The target is mRNA interferase.

Target sequence: MCKRGDIYYVDFGEKAGSEQGGVRPALMVSNNKANKHSPVVTVIPLSARVWKKKYLPTHVQIPLKKSSGLNKPSMALAEQVETLDKTRLGERIGEVLDDMVMEQITVALQIQIGAYAEYN

Starting nanobody, numbered sequentially: QVQLVESGGGLVQPGGSLRLSCAASRSIANVFVVGWYRQAPGKERESVASHYDIGKTLYADSVKGRFTISRDNAKNTVYLQMNSLKPEDTAVYYCTTHSLYAPEQSWGQGTQVTVSS

Predicted structure:
Amino acid sequence: MCKRGDIYYVDFGEKAGSEQGGVRPALMVSNNKANKHSPVVTVIPLSARVWKKKYLPTHVQIPLKKSSGLNKPSMALAEQVETLDKTRLGERIGEVLDDMVMEQITVALQIQIGAYAEYN
Amino acid sequence: QVQLVESGGGLVQPGGSLRLSCAASRSIANVFVVGWYRQAPGKERESVASHYDIGKTLYADSVKGRFTISRDNAKNTVYLQMNSLKPEDTAVYYCTTHSLYAPEQSWGQGTQVTVSS
């Protein structure tokens, strides 16, 4: 069963403009109840462009030591979140191993979808 | 471009405390997220703490309960209070800011923290 925090290869195909295309690692971010029962999952593409001068509050760094299976430091692009049919998932290559990284991903998604609200 | 200057590092014994400061050259009132990262020699830079403008804070598991991030918008300063310091906290500490209106992350020069008996 695919799980939130898993990293898969996904072929994103050709994309327009600043969208991340091609075969690349993607981070599973859909909830595990949906991952178990739904034919679709929600993923975020990863980019090897880390520690760049220009990036967004929706970008989250994933260090090698905070993950397994990645061969270089990576950055999750939460603004490029997308839904895929499970049959489009390639090889599972690893997972995020750090709770802070996953919490930063959650906040980045909330920012992207307009669900960023006052802390209570 | 925002200039960030970290200070407050030094040599301290295990169990000791330090307070890091990060002075910003411009207002941080509209900065979406401020944070502290650290890098030990030969290691990757890692996130230590984040403070979001809605009040939410996040911490690395290795520092939870010992470190506290805060910001003072009136003084344009970000703080990291570090208590119960351990040798594994030895690193250069960097302050960062992100803004929704300027899609670039700003970094300071870093301040060295050394925890040694």

All structures and outcomes here come from computational prediction, not from an assay.

## Candidate 1

Q: Where is Ser50Thr + Tyr52Phe + Leu100Val predicted to land relative to the parent sequence?

A: Below it. In the parent's CDR2, Ser50 hydrogen-bonds to target Gln104 and Tyr52 rests against target Val107 and Tyr116; CDR3's Leu100 meets target Pro57. The edits are conservative, yet the variant cannot be placed reliably, leaving the cause open.

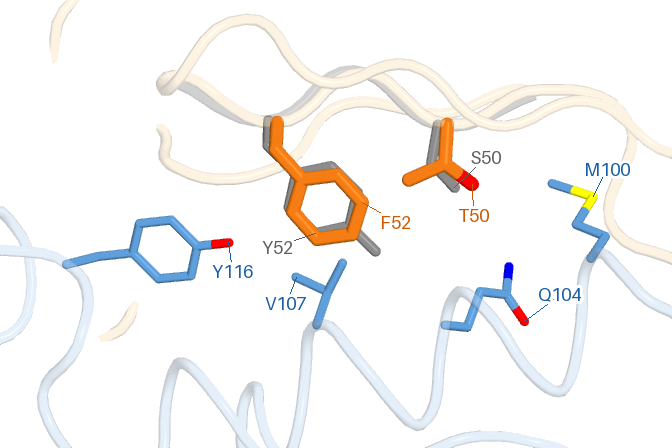
Tyr52Phe and Ser50Thr near target Gln104, Val107 and Tyr116, with old side chains gray, new ones orange and target residues blue. The close-ups each come from a single predicted structure, whose polar contacts are dashed; the discussion ignores those that don't recur across predictions.

## Candidate 2

Q: Is Ser50Pro + Tyr52Ala + Lys56Ile predicted to be better, worse or a tie?

A: Worse. Binder Lys56 lay against target Val107 and Tyr119. Its new position is uncertain, but losing the neighbouring Ser50 hydroxyl and Tyr52 ring plausibly weakens CDR2's hold on the target helix.

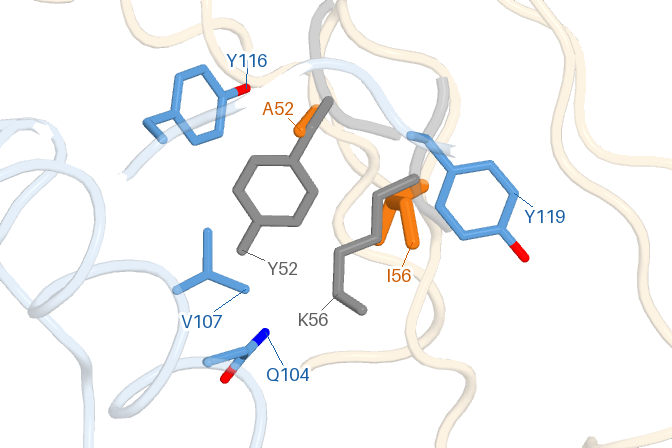
Lys56Ile and Tyr52Ala, overlaid on the earlier pose, near target Val107, Tyr116 and Tyr119.

## Candidate 3

Q: Is Ser50Thr + Asp53Glu + Leu58Tyr a predicted gain or loss for binding?

A: Seemingly a loss. In CDR2, Asp53 hydrogen-bonded to target Tyr116, and Leu58 nestled against target Met100, Glu103 and Gln104. Every replacement is larger, so crowding is possible, though no dependable pose confirms it.

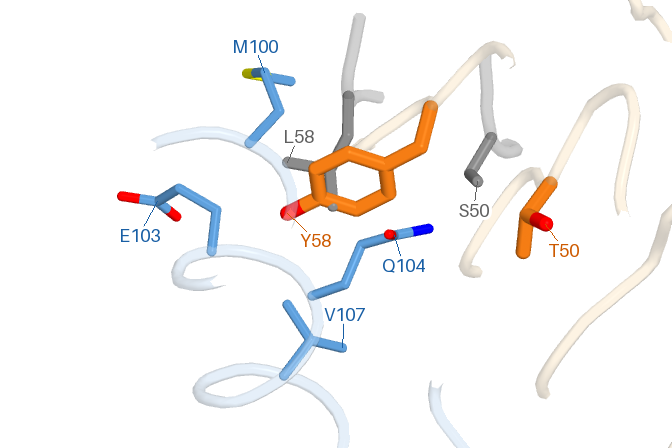
Leu58Tyr and Ser50Thr near target Met100, Glu103 and Gln104.

## Candidate 4

Q: Should Leu58Tyr + His98Phe + Pro103Lys be expected to gain binding?

A: No, it loses predicted binding. In CDR3, His98 leaned on target Tyr55, while Pro103 grazed target Lys54, Tyr55 and Leu56. A lysine might be repelled by this lysine-rich loop, but the placement is unresolved and no edit is isolated.

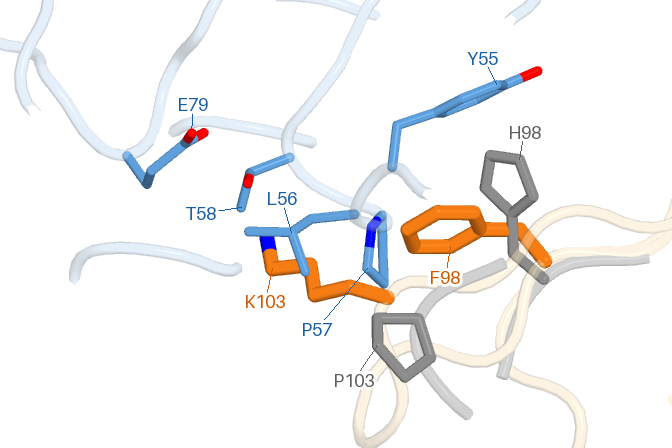
Pro103Lys and His98Phe, overlaid on the earlier pose, near target Tyr55, Leu56 and Pro57.

## Candidate 5

Q: Is Phe32Trp a help, a hindrance or neither for predicted binding?

A: A hindrance. CDR1's Phe32 sat among target Pro57, Ile111 and Tyr116. Tryptophan yields no trustworthy pose; its larger ring may not fit.

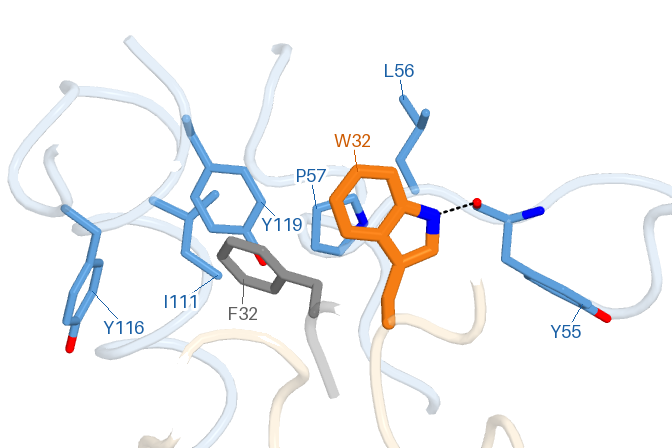
Phe32Trp near target Pro57, Ile111 and Tyr116.

## Candidate 6

Q: Does Asp53Ser improve predicted binding, or is it a liability?

A: Neither; it's about neutral, and the parent sequence stays. Serine gives up the hydrogen bond to target Tyr116 and finds no lasting partner. Binder Tyr52 also leaves target Tyr116, and binder Ile54 leaves target Ala117. These contacts appear dispensable.

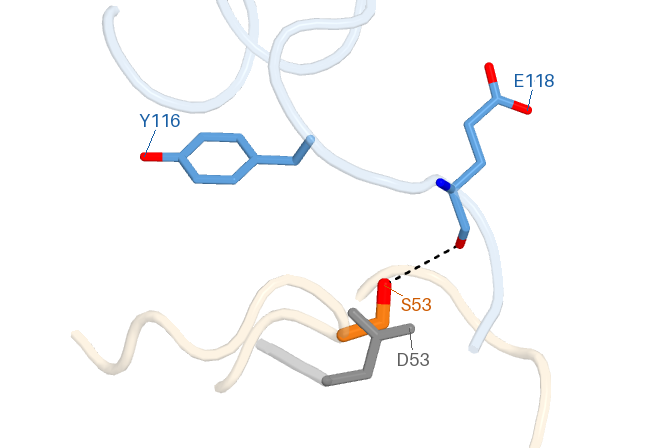
Asp53Ser near target Tyr116 and Glu118.

## Candidate 7

Q: Where is Phe32Asp + Asp53Ser + Ile54Val predicted to land relative to the parent sequence?

A: Above it, becoming the new parent. Asp32 keeps target Pro57 but trades target Ile111 and Tyr116 for Tyr119, whose hydroxyl suits a carboxylate and now hydrogen-bonds to it. Ser53 only brushes that tyrosine. The smaller Val54 retains target Tyr116 while releasing Ala117 and Glu118.

Binder Tyr52 switches from target Tyr116 to Ile111, binder Val33 reaches target Pro57, and binder Leu100 reaches target Tyr119. Since Asp53Ser alone was neutral, the gain probably involves one or both other edits.

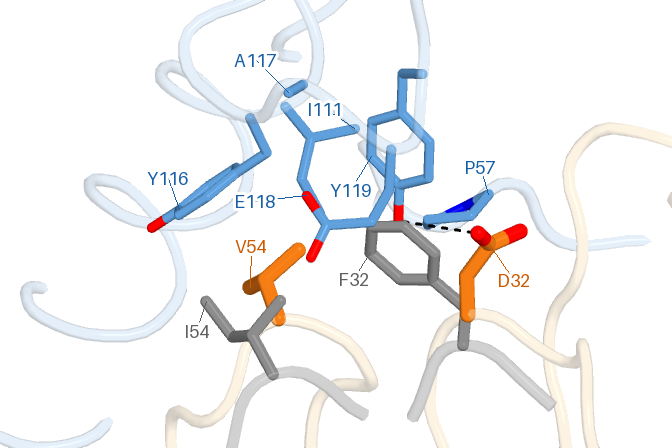
Ile54Val and Phe32Asp near target Pro57, Tyr116 and Tyr119.

## Candidate 8

Q: Is Ser53Gly + Lys56Asp + Leu58Arg predicted to be better, worse or a tie?

A: Far worse, with no settled pose. Binder Ser53 made little contact, but Lys56 covered target Val107 and Leu58 met target Met100, Glu103 and Gln104. Aspartate lacks lysine's long hydrocarbon stem, and arginine puts charge where leucine packed; either could be costly.

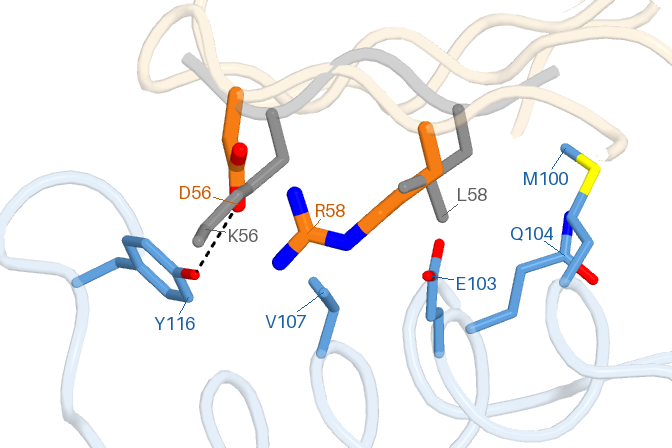
Leu58Arg and Lys56Asp near target Met100, Glu103, Gln104 and Val107.

## Candidate 9

Q: Is Ser99Lys a predicted gain or loss for binding?

A: Seemingly a loss. CDR3's Ser99 only skimmed target Pro57, and the variant's placement is uncertain. That faint contact does not explain the drop, though added bulk or positive charge might.

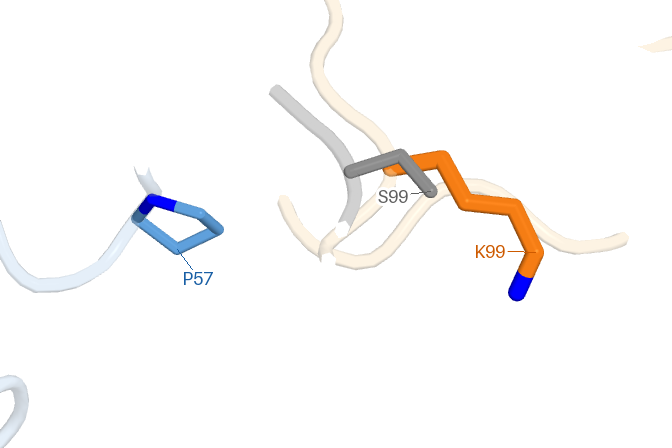
Ser99Lys beside target Pro57.

## Candidate 10

Q: Should Ser50Leu + Tyr52Ile + Gln105Glu be expected to gain binding?

A: No, predicted binding falls sharply, and no reliable pose emerges. Leucine cannot reproduce Ser50's hydrogen bond to target Gln104, and isoleucine lacks the ring that covered target Val107 and Ile111. CDR3's Gln105 touched target Tyr55 and paired backbones with target Lys53, which glutamate could in principle also do.

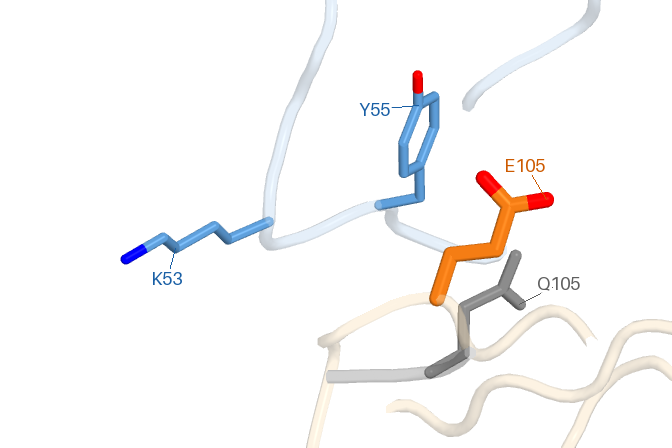
Gln105Glu near target Lys53 and Tyr55.

## Candidate 11

Q: Is Ser50Arg + Leu58Gly + Tyr59Asp a help, a hindrance or neither for predicted binding?

A: A major hindrance. Arginine may overfill Ser50's place beside target Gln104, while glycine erases Leu58's packing on the same helix. Binder Tyr59 was only marginally near target Met100. Without a credible pose, these remain inferences.

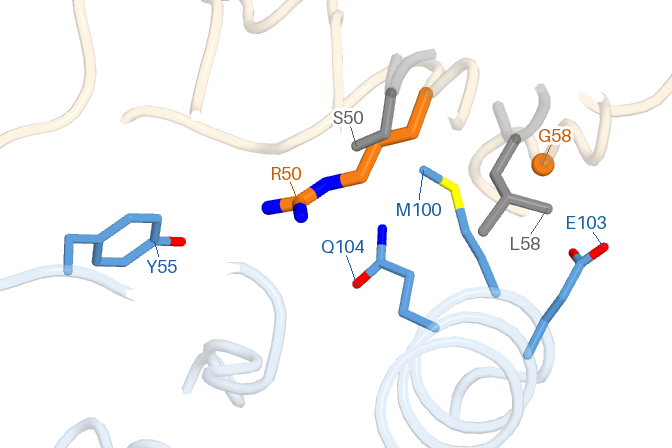
Leu58Gly and Ser50Arg near target Met100, Glu103 and Gln104.

## Candidate 12

Q: Does Asp32Glu + Tyr52Phe + Glu104Ile improve predicted binding, or is it a liability?

A: It's a serious liability, and the variant's position is unclear. Lengthening Asp32 could disturb its bond to target Tyr119. Binder Tyr52 loses its hydroxyl, and CDR3's Glu104, which lay against target Lys54, loses a complementary charge. Their effects cannot be separated.

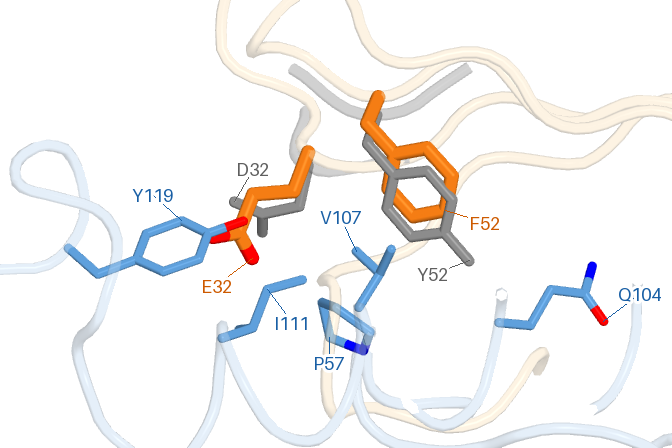
Asp32Glu and Tyr52Phe, overlaid on the earlier pose, near target Val107, Ile111 and Tyr119.

## Candidate 13

Q: Where is Pro103Ile predicted to land relative to the parent sequence?

A: Below it. In this parent, Pro103's backbone hydrogen-bonds to that of target Tyr55. No convincing pose survives, perhaps because branched isoleucine suits this CDR3 conformation poorly.

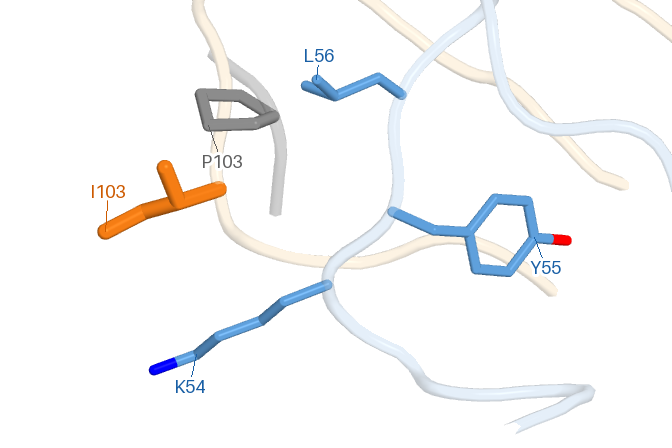
Pro103Ile near target Lys54, Tyr55 and Leu56.

## Candidate 14

Q: Is His98Gly predicted to be better, worse or a tie?

A: Far better, and it becomes the parent. Histidine pressed against target Tyr55; glycine hardly reaches it or target Pro57. That tyrosine now meets binder Val33 and Thr96 and hydrogen-bonds to framework Tyr37, while losing its contacts with binder Pro103 and Gln105. Removing the histidine ring seems to let it settle deeper into the nanobody.

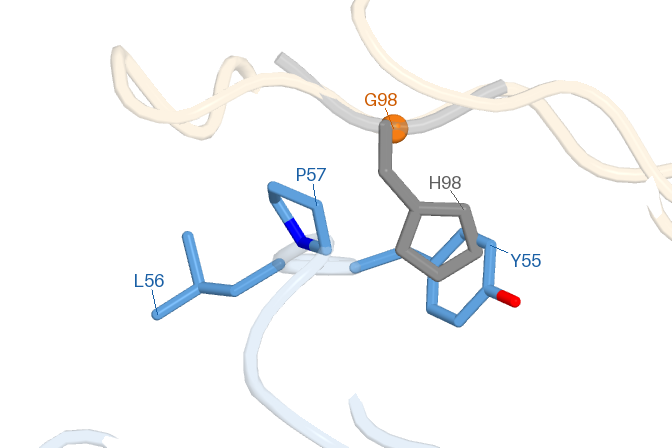
His98Gly near target Tyr55, Leu56 and Pro57.

## Candidate 15

Q: Is Asp32Leu + Val54Gly + Leu100Arg a predicted gain or loss for binding?

A: Seemingly a large loss. Leu32 touches target Pro57 and Ile111 but forfeits the bond to Tyr119. Gly54 abandons target Tyr116 and Tyr119, just grazing Glu118. Arg100 scarcely reaches target Pro57, where leucine covered the largely nonpolar patch of Pro57, Ile111 and Tyr119.

Target Tyr55 also loses binder Val33, Thr96 and a backbone bond with Ser99. New contacts, from binder Tyr52 and Ser53 to target Tyr116 and from binder Trp107 to target Lys52, apparently cannot compensate.

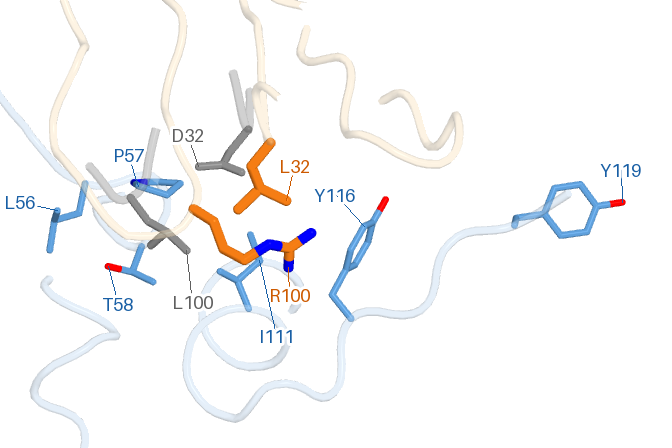
Leu100Arg and Asp32Leu near target Pro57, Ile111 and Tyr119.

## Candidate 16

Q: Should Val33Ile + Ala102Gly + Pro103Glu be expected to gain binding?

A: Yes, it gains predicted binding, and all three edits are kept. CDR1's Ile33 retains target Tyr55 and Pro57, perhaps filling the space more fully. Gly102 loosens alanine's contact with target Lys54 and Leu56. Glu103, like the proline, merely skirts target Lys53 and Lys54, though its charge may suit them. Binder Ser53 gains a hydrogen bond to target Tyr119, and binder Lys56 reaches target Tyr116. No single edit can take the credit.

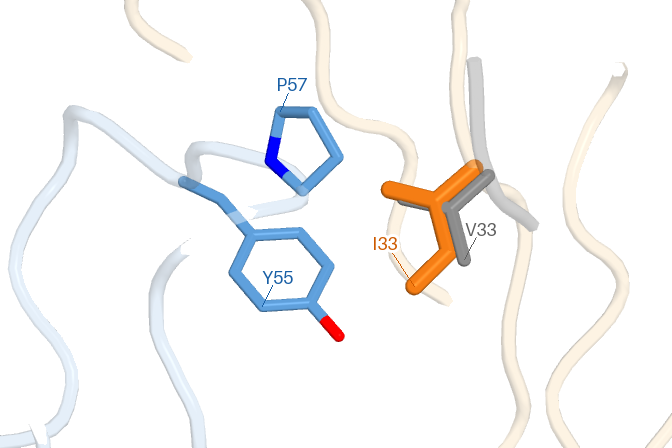
Val33Ile beside target Tyr55 and Pro57.

## What the predictions favor

Candidate 16 is the best overall, with a confidently modelled interface and predicted binding far better than the start. It carries Phe32Asp + Val33Ile + Asp53Ser + Ile54Val + His98Gly + Ala102Gly + Pro103Glu.

Final sequence: QVQLVESGGGLVQPGGSLRLSCAASRSIANVDIVGWYRQAPGKERESVASHYSVGKTLYADSVKGRFTISRDNAKNTVYLQMNSLKPEDTAVYYCTTGSLYGEEQSWGQGTQVTVSS

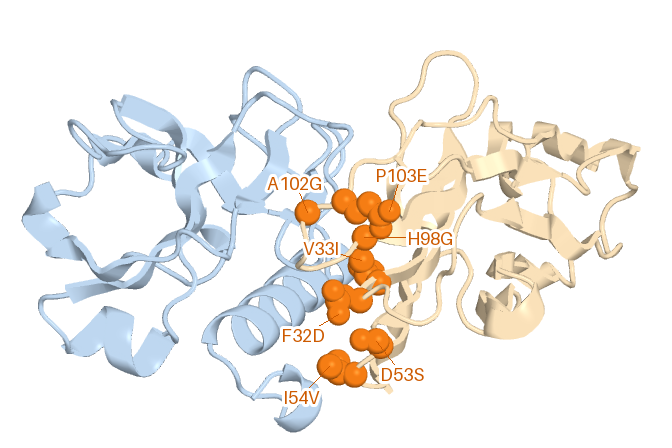
The final complex, with the target pale blue, the binder pale orange and side chains that differ from the start as orange spheres.

Most clearly, the predictions favor room for target Tyr55: glycine at binder position 98, with Ile33, Tyr37 and Thr96 around the ring. They also favor short polar partners for target Tyr119, binder Asp32 and Ser53, beside nonpolar Val54 and Leu100, although these were judged in combinations.

Along the target helix, the favored design keeps small Ser50 bonded to target Gln104, aromatic Tyr52 against target Val107 and Ile111, long Lys56 over target Val107, and Leu58 against target Glu103 and Gln104. Acidic binder residues 103 and 104 face target Lys53 and Lys54.

The framework contributes too, though its contacts went untested. Binder Tyr37, Arg45 and Trp107 surround target Trp51, Glu44 bonds to the backbone of target Leu64 and Lys65, Glu46 forms salt bridges with target Lys65 and Lys66, and Ser47 bonds to target Gln104.

In the backgrounds tried, the predictions disfavor tryptophan at binder position 32, lysine at 99 and isoleucine at 103. They also counsel against disturbing binder Ser50, Tyr52 or Leu58: every candidate that did so fell below its parent, though always with other edits alongside.